Engineer: The target is a bacterial CopG family transcriptional regulator: MASTLEKLETIARLTNQDVTHLLARAIELGVEQLWVQTIVDLYLKGQIPREEAIQAVGLKWVERAEQIRDAVLEDVRWGLGL

The starting binder is a nanobody: QVQLQESGGGLVQSGGSLRLSCAASRNNVTFYYIGWYRQAPGNQRELVASILDDGTAAYVDSVKGRFTISRDIAENTVYLQMNSLNPEDTAVYYCKGAAFDGITYELYWGKGTQVTVSS

The predicted pose of the binder on its target:
Amino acid sequence: MASTLEKLETIARLTNQDVTHLLARAIELGVEQLWVQTIVDLYLKGQIPREEAIQAVGLKWVERAEQIRDAVLEDVRWGLGL
Amino acid sequence: QVQLQESGGGLVQSGGSLRLSCAASRNNVTFYYIGWYRQAPGNQRELVASILDDGTAAYVDSVKGRFTISRDIAENTVYLQMNSLNPEDTAVYYCKGAAFDGITYELYWGKGTQVTVSS
Repeated sequence: MASTLEKLETIARLTNQDVTHLLARAIELGVEQLWVQTIVDLYLKGQIPREEAIQAVGLKWVERAEQIRDAVLEDVRWGLGL
Repeated sequence: QVQLQESGGGLVQSGGSLRLSCAASRNNVTFYYIGWYRQAPGNQRELVASILDDGTAAYVDSVKGRFTISRDIAENTVYLQMNSLNPEDTAVYYCKGAAFDGITYELYWGKGTQVTVSS
């Protein structure tokens, strides 16, 4: 399995991009993913309100997280006989 | 891309104990929910126990007092401690998780681990 560094170098070569620029863009993408994960997690834990989460990451991410939460909770409710 | 991996299954005598583990294939994934399910031959897959990221756990009546679900946040692993096993606990045990995989929130199943309890 190719390492993260090997993948980065391969992408730079295949796309004729500067490795430093490619790394900077990779960091931006990673931070965005961590941002979404962090905000949605705080929302699902009840630590920030829905409106704040929507403003931070947008409605679609919040709704997707709610759909998954609801599917999980329905599954548990059914399994417990409630 | 993200996969759950169960481990800890095996053959055990009635009255014995096993500890199952469920871990993500990648450490950059945080699970909101992990549930343990089991399927005996000829039966439907059924919930056994579940745990949310805040530590809230739930159990089906048939395992209460015998099974304990727990979470190691640092290792991103969920455990199912199974005590006082009896032959009726024989099944393939699956973990199911809800997580952000770096692209979207999704549901994931493990491939299962066999638990066999002999009398």

Numbering is sequential along each chain, not by an antibody scheme. How does it sit?

Analyst: All structures and outcomes here are computed, not measured. The binder lies against the target's helices. In CDR3, F100 rests on target Q37 and W61, Y105 on V40, R64 and A65, and L107 on I68, while K96 and E106 form salt bridges with target D75 and R64. CDR1's Y32 meets target L44, and Y33 meets V72 and V76. Framework Y37 hydrogen-bonds to target D75, and L47 covers V76, G79 and L80. This is our first template, the best design so far, on which edits are made.

Engineer: Does Y105→F in CDR3 improve binding, or is it a liability?

Analyst: It improves predicted binding and becomes the template. The ring keeps target V40 and A65, trades packing on R64 for L44 and I68, and retains the backbone hydrogen bond to R64. Shedding the hydroxyl probably suits this nonpolar patch.

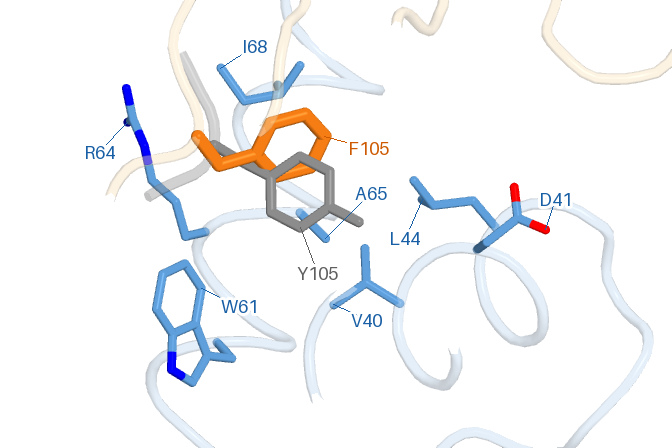
Y105→F near target V40, L44, A65 and I68, with the old side chain gray, the new one orange and target residues blue. Only one of the repeated predictions is pictured each time, with dashes for its possible hydrogen bonds; only those that persist from model to model count as bonds in the text.

Engineer: True or false: T30→Q in CDR1, A58→M in CDR2 and F105→Q together would cost binding.

Analyst: True, predicted binding falls sharply, with no reliable pose. T30 had hydrogen-bonded to target Q37, and A58 grazed V76 and L80. Polar glutamine seems ill suited to F105's patch, but the edits can't be separated.

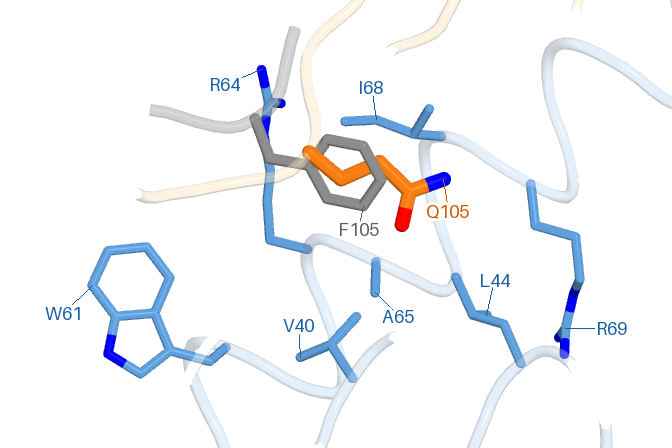
F105→Q near target V40, L44, A65 and I68.

Engineer: Choose one label for Y32→F in CDR1: beneficial, detrimental or neutral.

Analyst: Strongly detrimental in the prediction, which no longer places the binder confidently. The template's tyrosine lies against target D41 and L44. Its hydroxyl may suit that partly polar spot, though the contacts don't explain so large a loss.

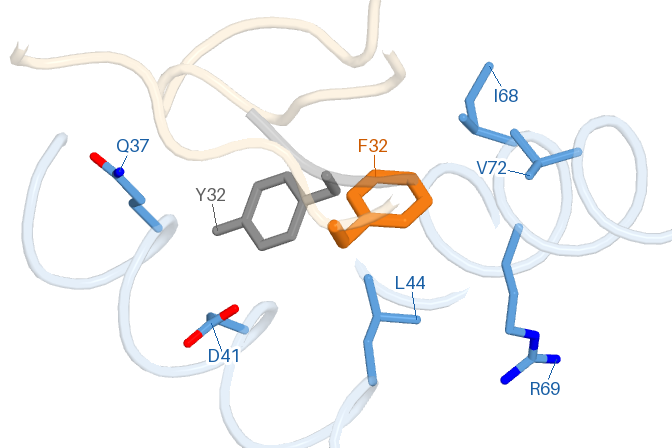
Y32→F near target D41 and L44.

Engineer: Does the binder do better with Y33→L in CDR1, D53→N in CDR2 and G102→N in CDR3?

Analyst: No, it's predicted to do far worse, and the pose is uncertain. The variant removes a ring from target R69 and V72, neutralizes a charge near D41 and K45, and enlarges a glycine beside Q33. Any could be responsible.

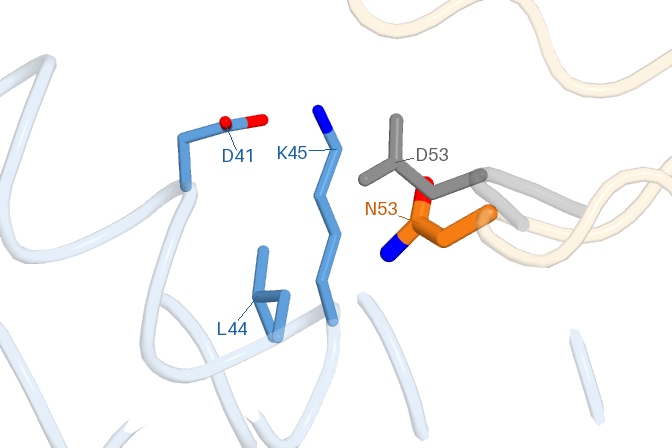
D53→N, laid onto the template's pose, near target D41 and K45.

Engineer: Is T104→F in CDR3 a neutral change?

Analyst: No, it's computed to be very detrimental. Threonine only brushes target W61, and phenylalanine yields no trustworthy pose. The loop may not tolerate a bulky ring here.

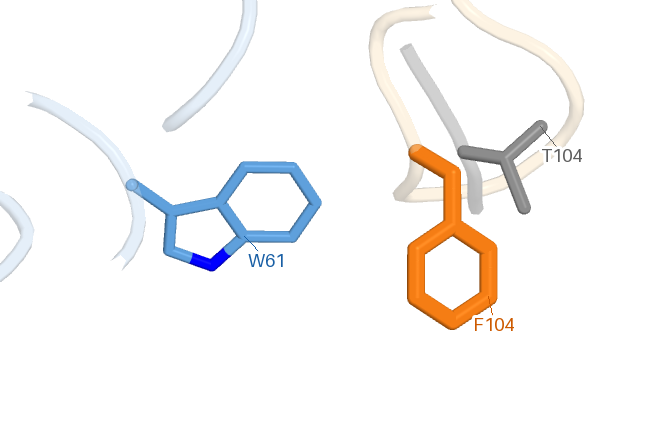
T104→F near target W61.

Engineer: Does F100→W in CDR3 help or hurt?

Analyst: It greatly improves predicted binding and joins the template. Tryptophan keeps target V36, Q37 and W61, reaches V40 and hydrogen-bonds to D41. Its broader ring and NH donor plausibly suit a nonpolar surface edged by an acid.

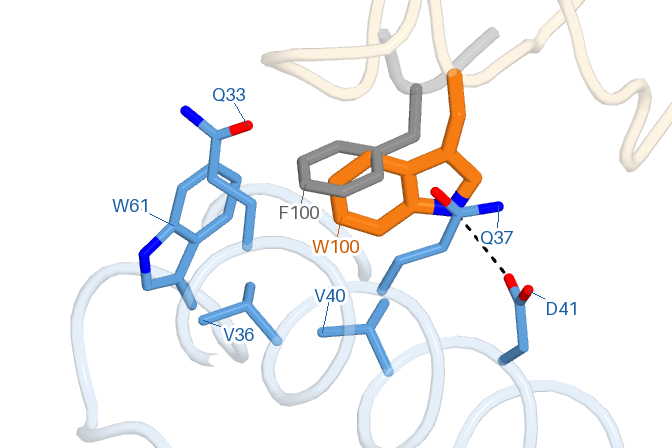
F100→W near target V36, Q37, V40, D41 and W61.

Engineer: True or false: I103→V in CDR3 would cost binding.

Analyst: False, predicted binding is retained, and the template stays. Isoleucine skims target W61, and valine skims W61 and Q33, so there seems little packing to lose.

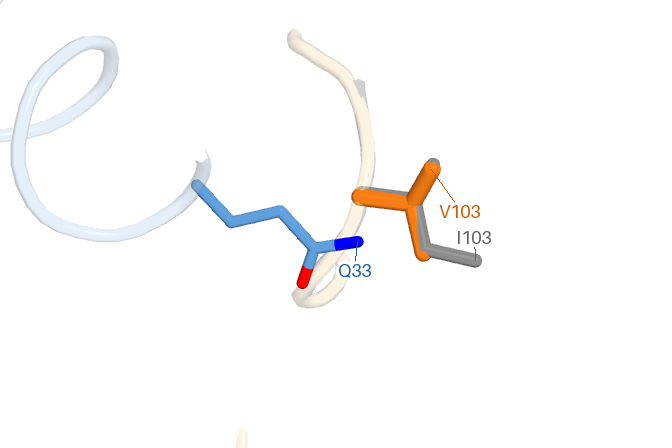
I103→V near target Q33.

Engineer: Which label fits A98→M, I103→Y and T104→W together, all in CDR3?

Analyst: Heavily detrimental, by prediction, with no dependable pose. A98 had lightly touched target I68 and V72, and the other two W61. Enlarging all three may crowd the loop, echoing T104→F, but none is isolated.

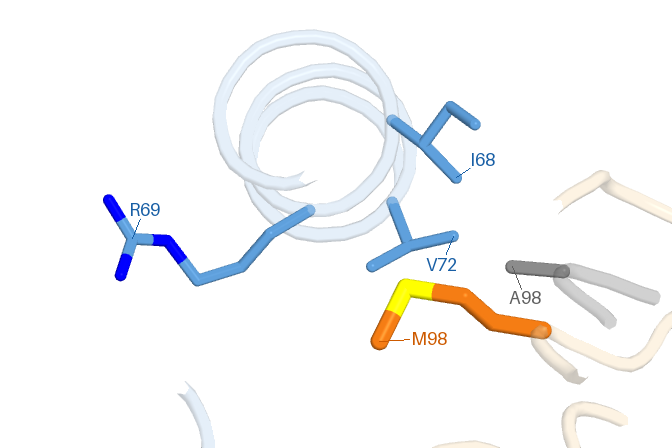
A98→M near target I68, R69 and V72.

Engineer: Is binding better with K96→V in CDR3?

Analyst: No, it's predicted to be much worse, and the binder finds no convincing position. Short, uncharged valine cannot replace lysine's salt bridge to target D75, which suggests that pairing is an anchor.

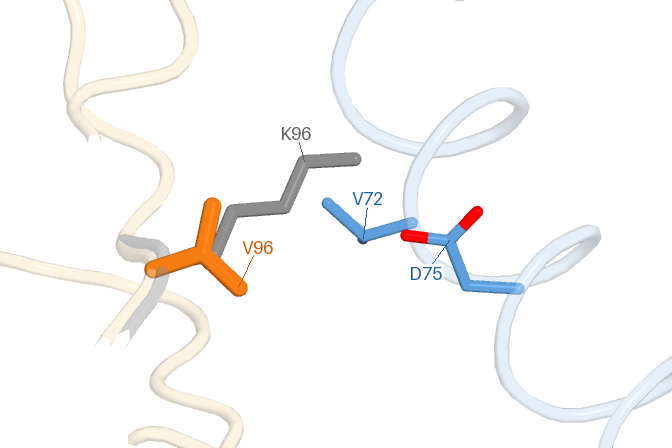
K96→V, laid onto the template's pose, near target V72 and D75.

Engineer: Is Y32→W neutral?

Analyst: Yes, neutral in the model, so tyrosine stays. Both rings lie on target L44 and R69. Unlike phenylalanine, both carry a polar group, which may matter, although phenylalanine was tried on an earlier template.

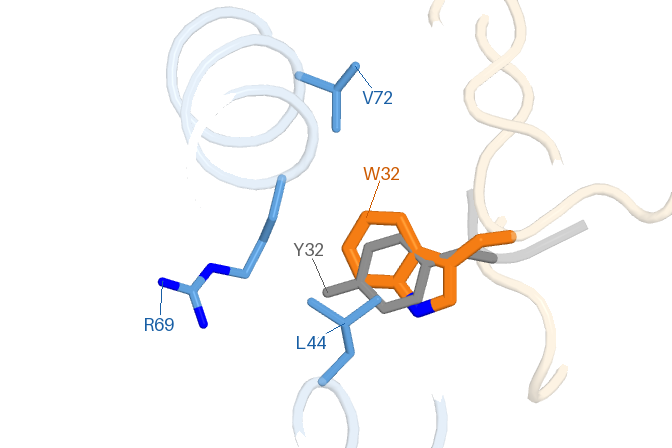
Y32→W near target L44, R69 and V72.

Engineer: Are T30→R, I103→W and CDR3's E106→D together an improvement or a liability?

Analyst: A predicted improvement, and all three enter the template. T30 had by now only grazed target Q37, whereas arginine hydrogen-bonds to it and forms a salt bridge with D41. W103 spreads over target E32, Q33, V36 and W61, far beyond isoleucine's reach. D106 keeps the bridge to R64. Charge pairing and broader packing could both contribute.

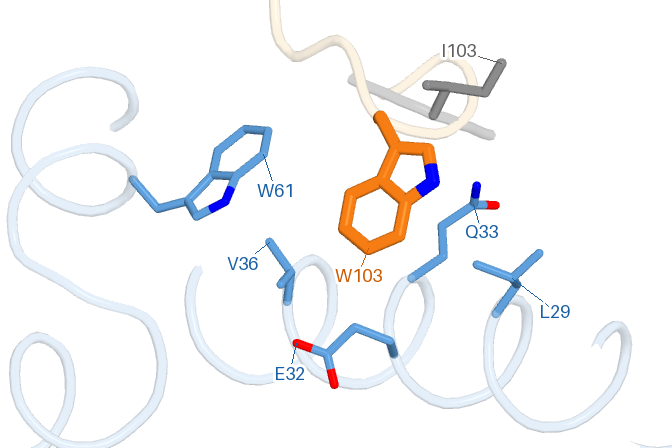
I103→W near target E32, Q33, V36 and W61.

Engineer: True or false: A98→R would cost binding.

Analyst: True, much predicted binding is lost. Arginine presses on target I68, which alanine only brushed, but binder Y32 loses its packing on target R69, and Y37 on D75. A long, charged side chain probably fits poorly here and shifts the interface.

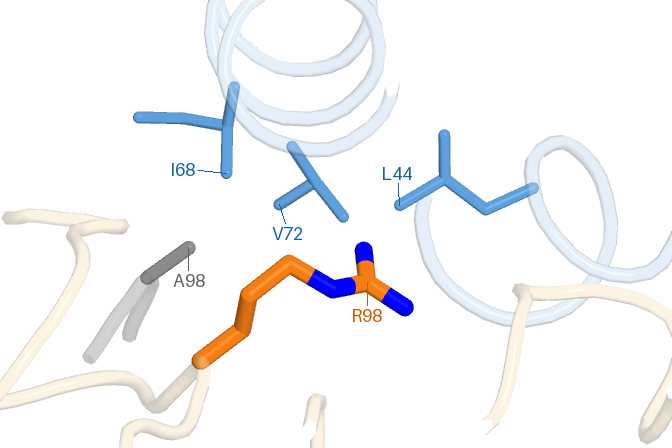
A98→R near target L44, I68 and V72.

Engineer: What label goes with S50→M in CDR2, A98→M and W100→Y?

Analyst: Severely detrimental in the prediction, with the pose unresolved. S50 had only slight contact with target V76. Crowding there or at binder position 98 could be the cause, as could losing the tryptophan that bonds to target D41.

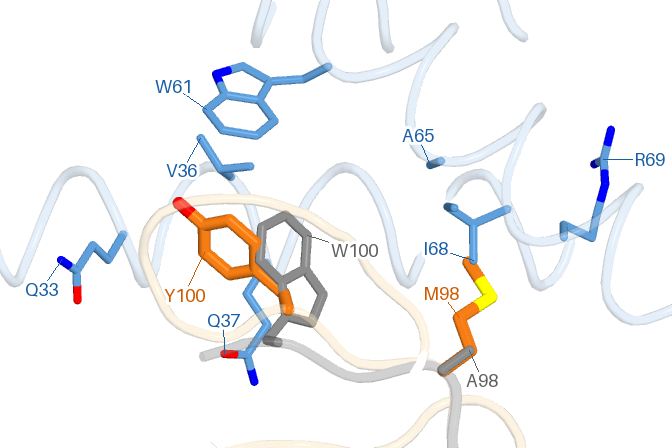
W100→Y and A98→M near target V36, Q37, W61 and I68.

Engineer: Does the binder do better with L107→E in CDR3?

Analyst: No, predicted binding is worse. Both side chains rest on target I68, but a carboxylate is presumably a poorer partner than leucine for that hydrocarbon.

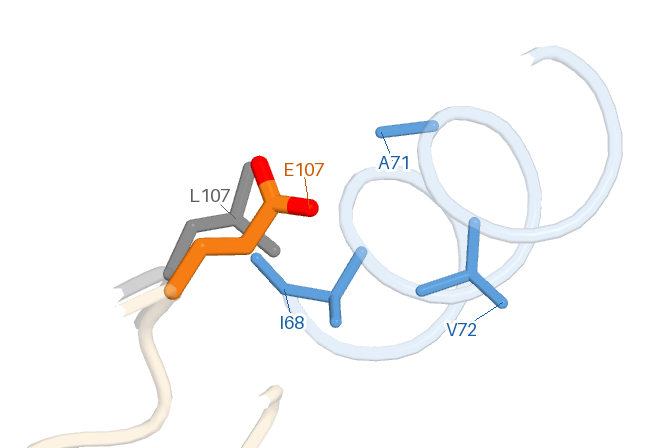
L107→E near target I68, A71 and V72.

Engineer: Is the combination of R30→S, Y32→W and W100→F neutral?

Analyst: No, it's modelled as detrimental. Serine gives up the bonds to target Q37 and D41, and phenylalanine loses V40 and D41, while W32 adds V72. Since Y32→W was neutral alone, the other two are likelier causes.

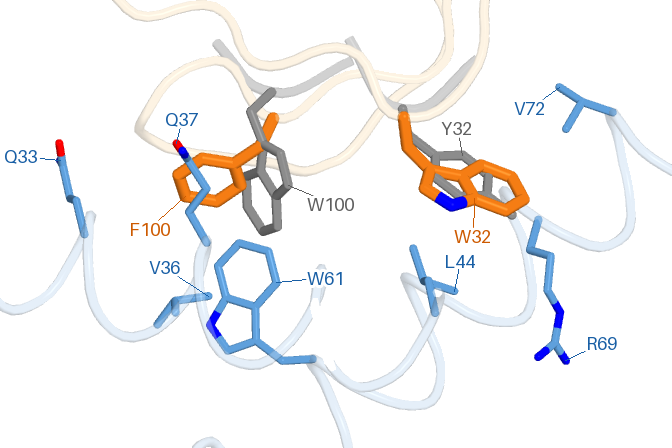
W100→F and Y32→W near target Q37, L44, W61 and V72.

Engineer: Does F105→Y improve binding, or is it a liability?

Analyst: It's a large predicted liability. The ring gains target V40 but leaves A65 and I68, and binder W100 loses both V40 and its bond to D41. The hydroxyl seems to displace the ring and disturb its neighbour.

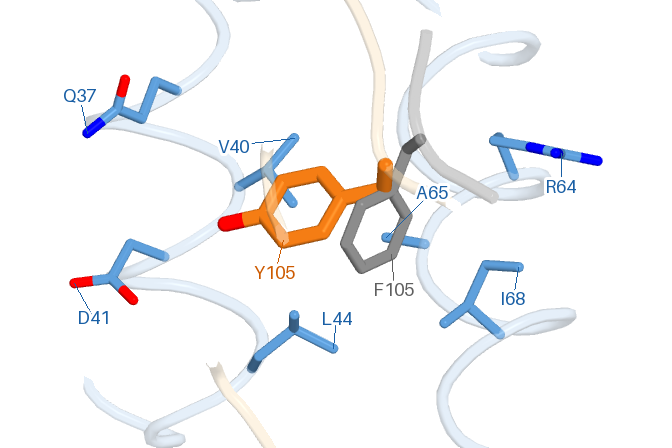
F105→Y near target V40, L44, A65 and I68.

Engineer: True or false: D53→S would cost binding.

Analyst: False, computed binding holds about level, and the template is unchanged. Serine removes a negative charge near target D41 and just grazes K45, so that repulsion apparently matters little.

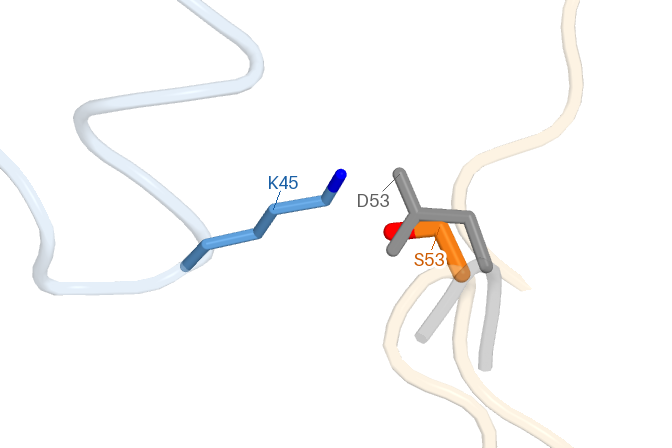
D53→S near target K45.

Engineer: Which design comes out best?

Analyst: The one carrying T30→R, F100→W, I103→W, Y105→F and E106→D. It has a confidently modelled interface and is predicted to bind far better than the start: QVQLQESGGGLVQSGGSLRLSCAASRNNVRFYYIGWYRQAPGNQRELVASILDDGTAAYVDSVKGRFTISRDIAENTVYLQMNSLNPEDTAVYYCKGAAWDGWTFDLYWGKGTQVTVSS

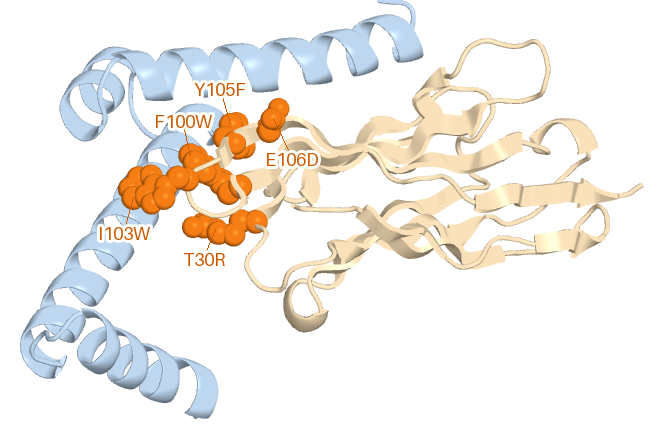
The final complex, with the target pale blue, the binder pale orange and side chains that differ from the start as orange spheres.

Engineer: What does this target want from a binder?

Analyst: The predictions favor nonpolar packing bordered by charge pairs. Binder position 100 prefers tryptophan, covering target V36, V40 and W61 while bonding to D41. Position 105 prefers phenylalanine against target L44, A65 and I68, position 107 leucine, and position 32 tyrosine or tryptophan. Lysine at 96 should face target D75, and an acid at 106 pairs with R64 in every template. R30 and W103 look useful, though they are favored only as part of a group.

The predictions argue against a hydroxyl on the ring at binder position 105, an acid at 107, phenylalanine at 32, losing the lysine at 96, and bulky side chains at 98 or 104.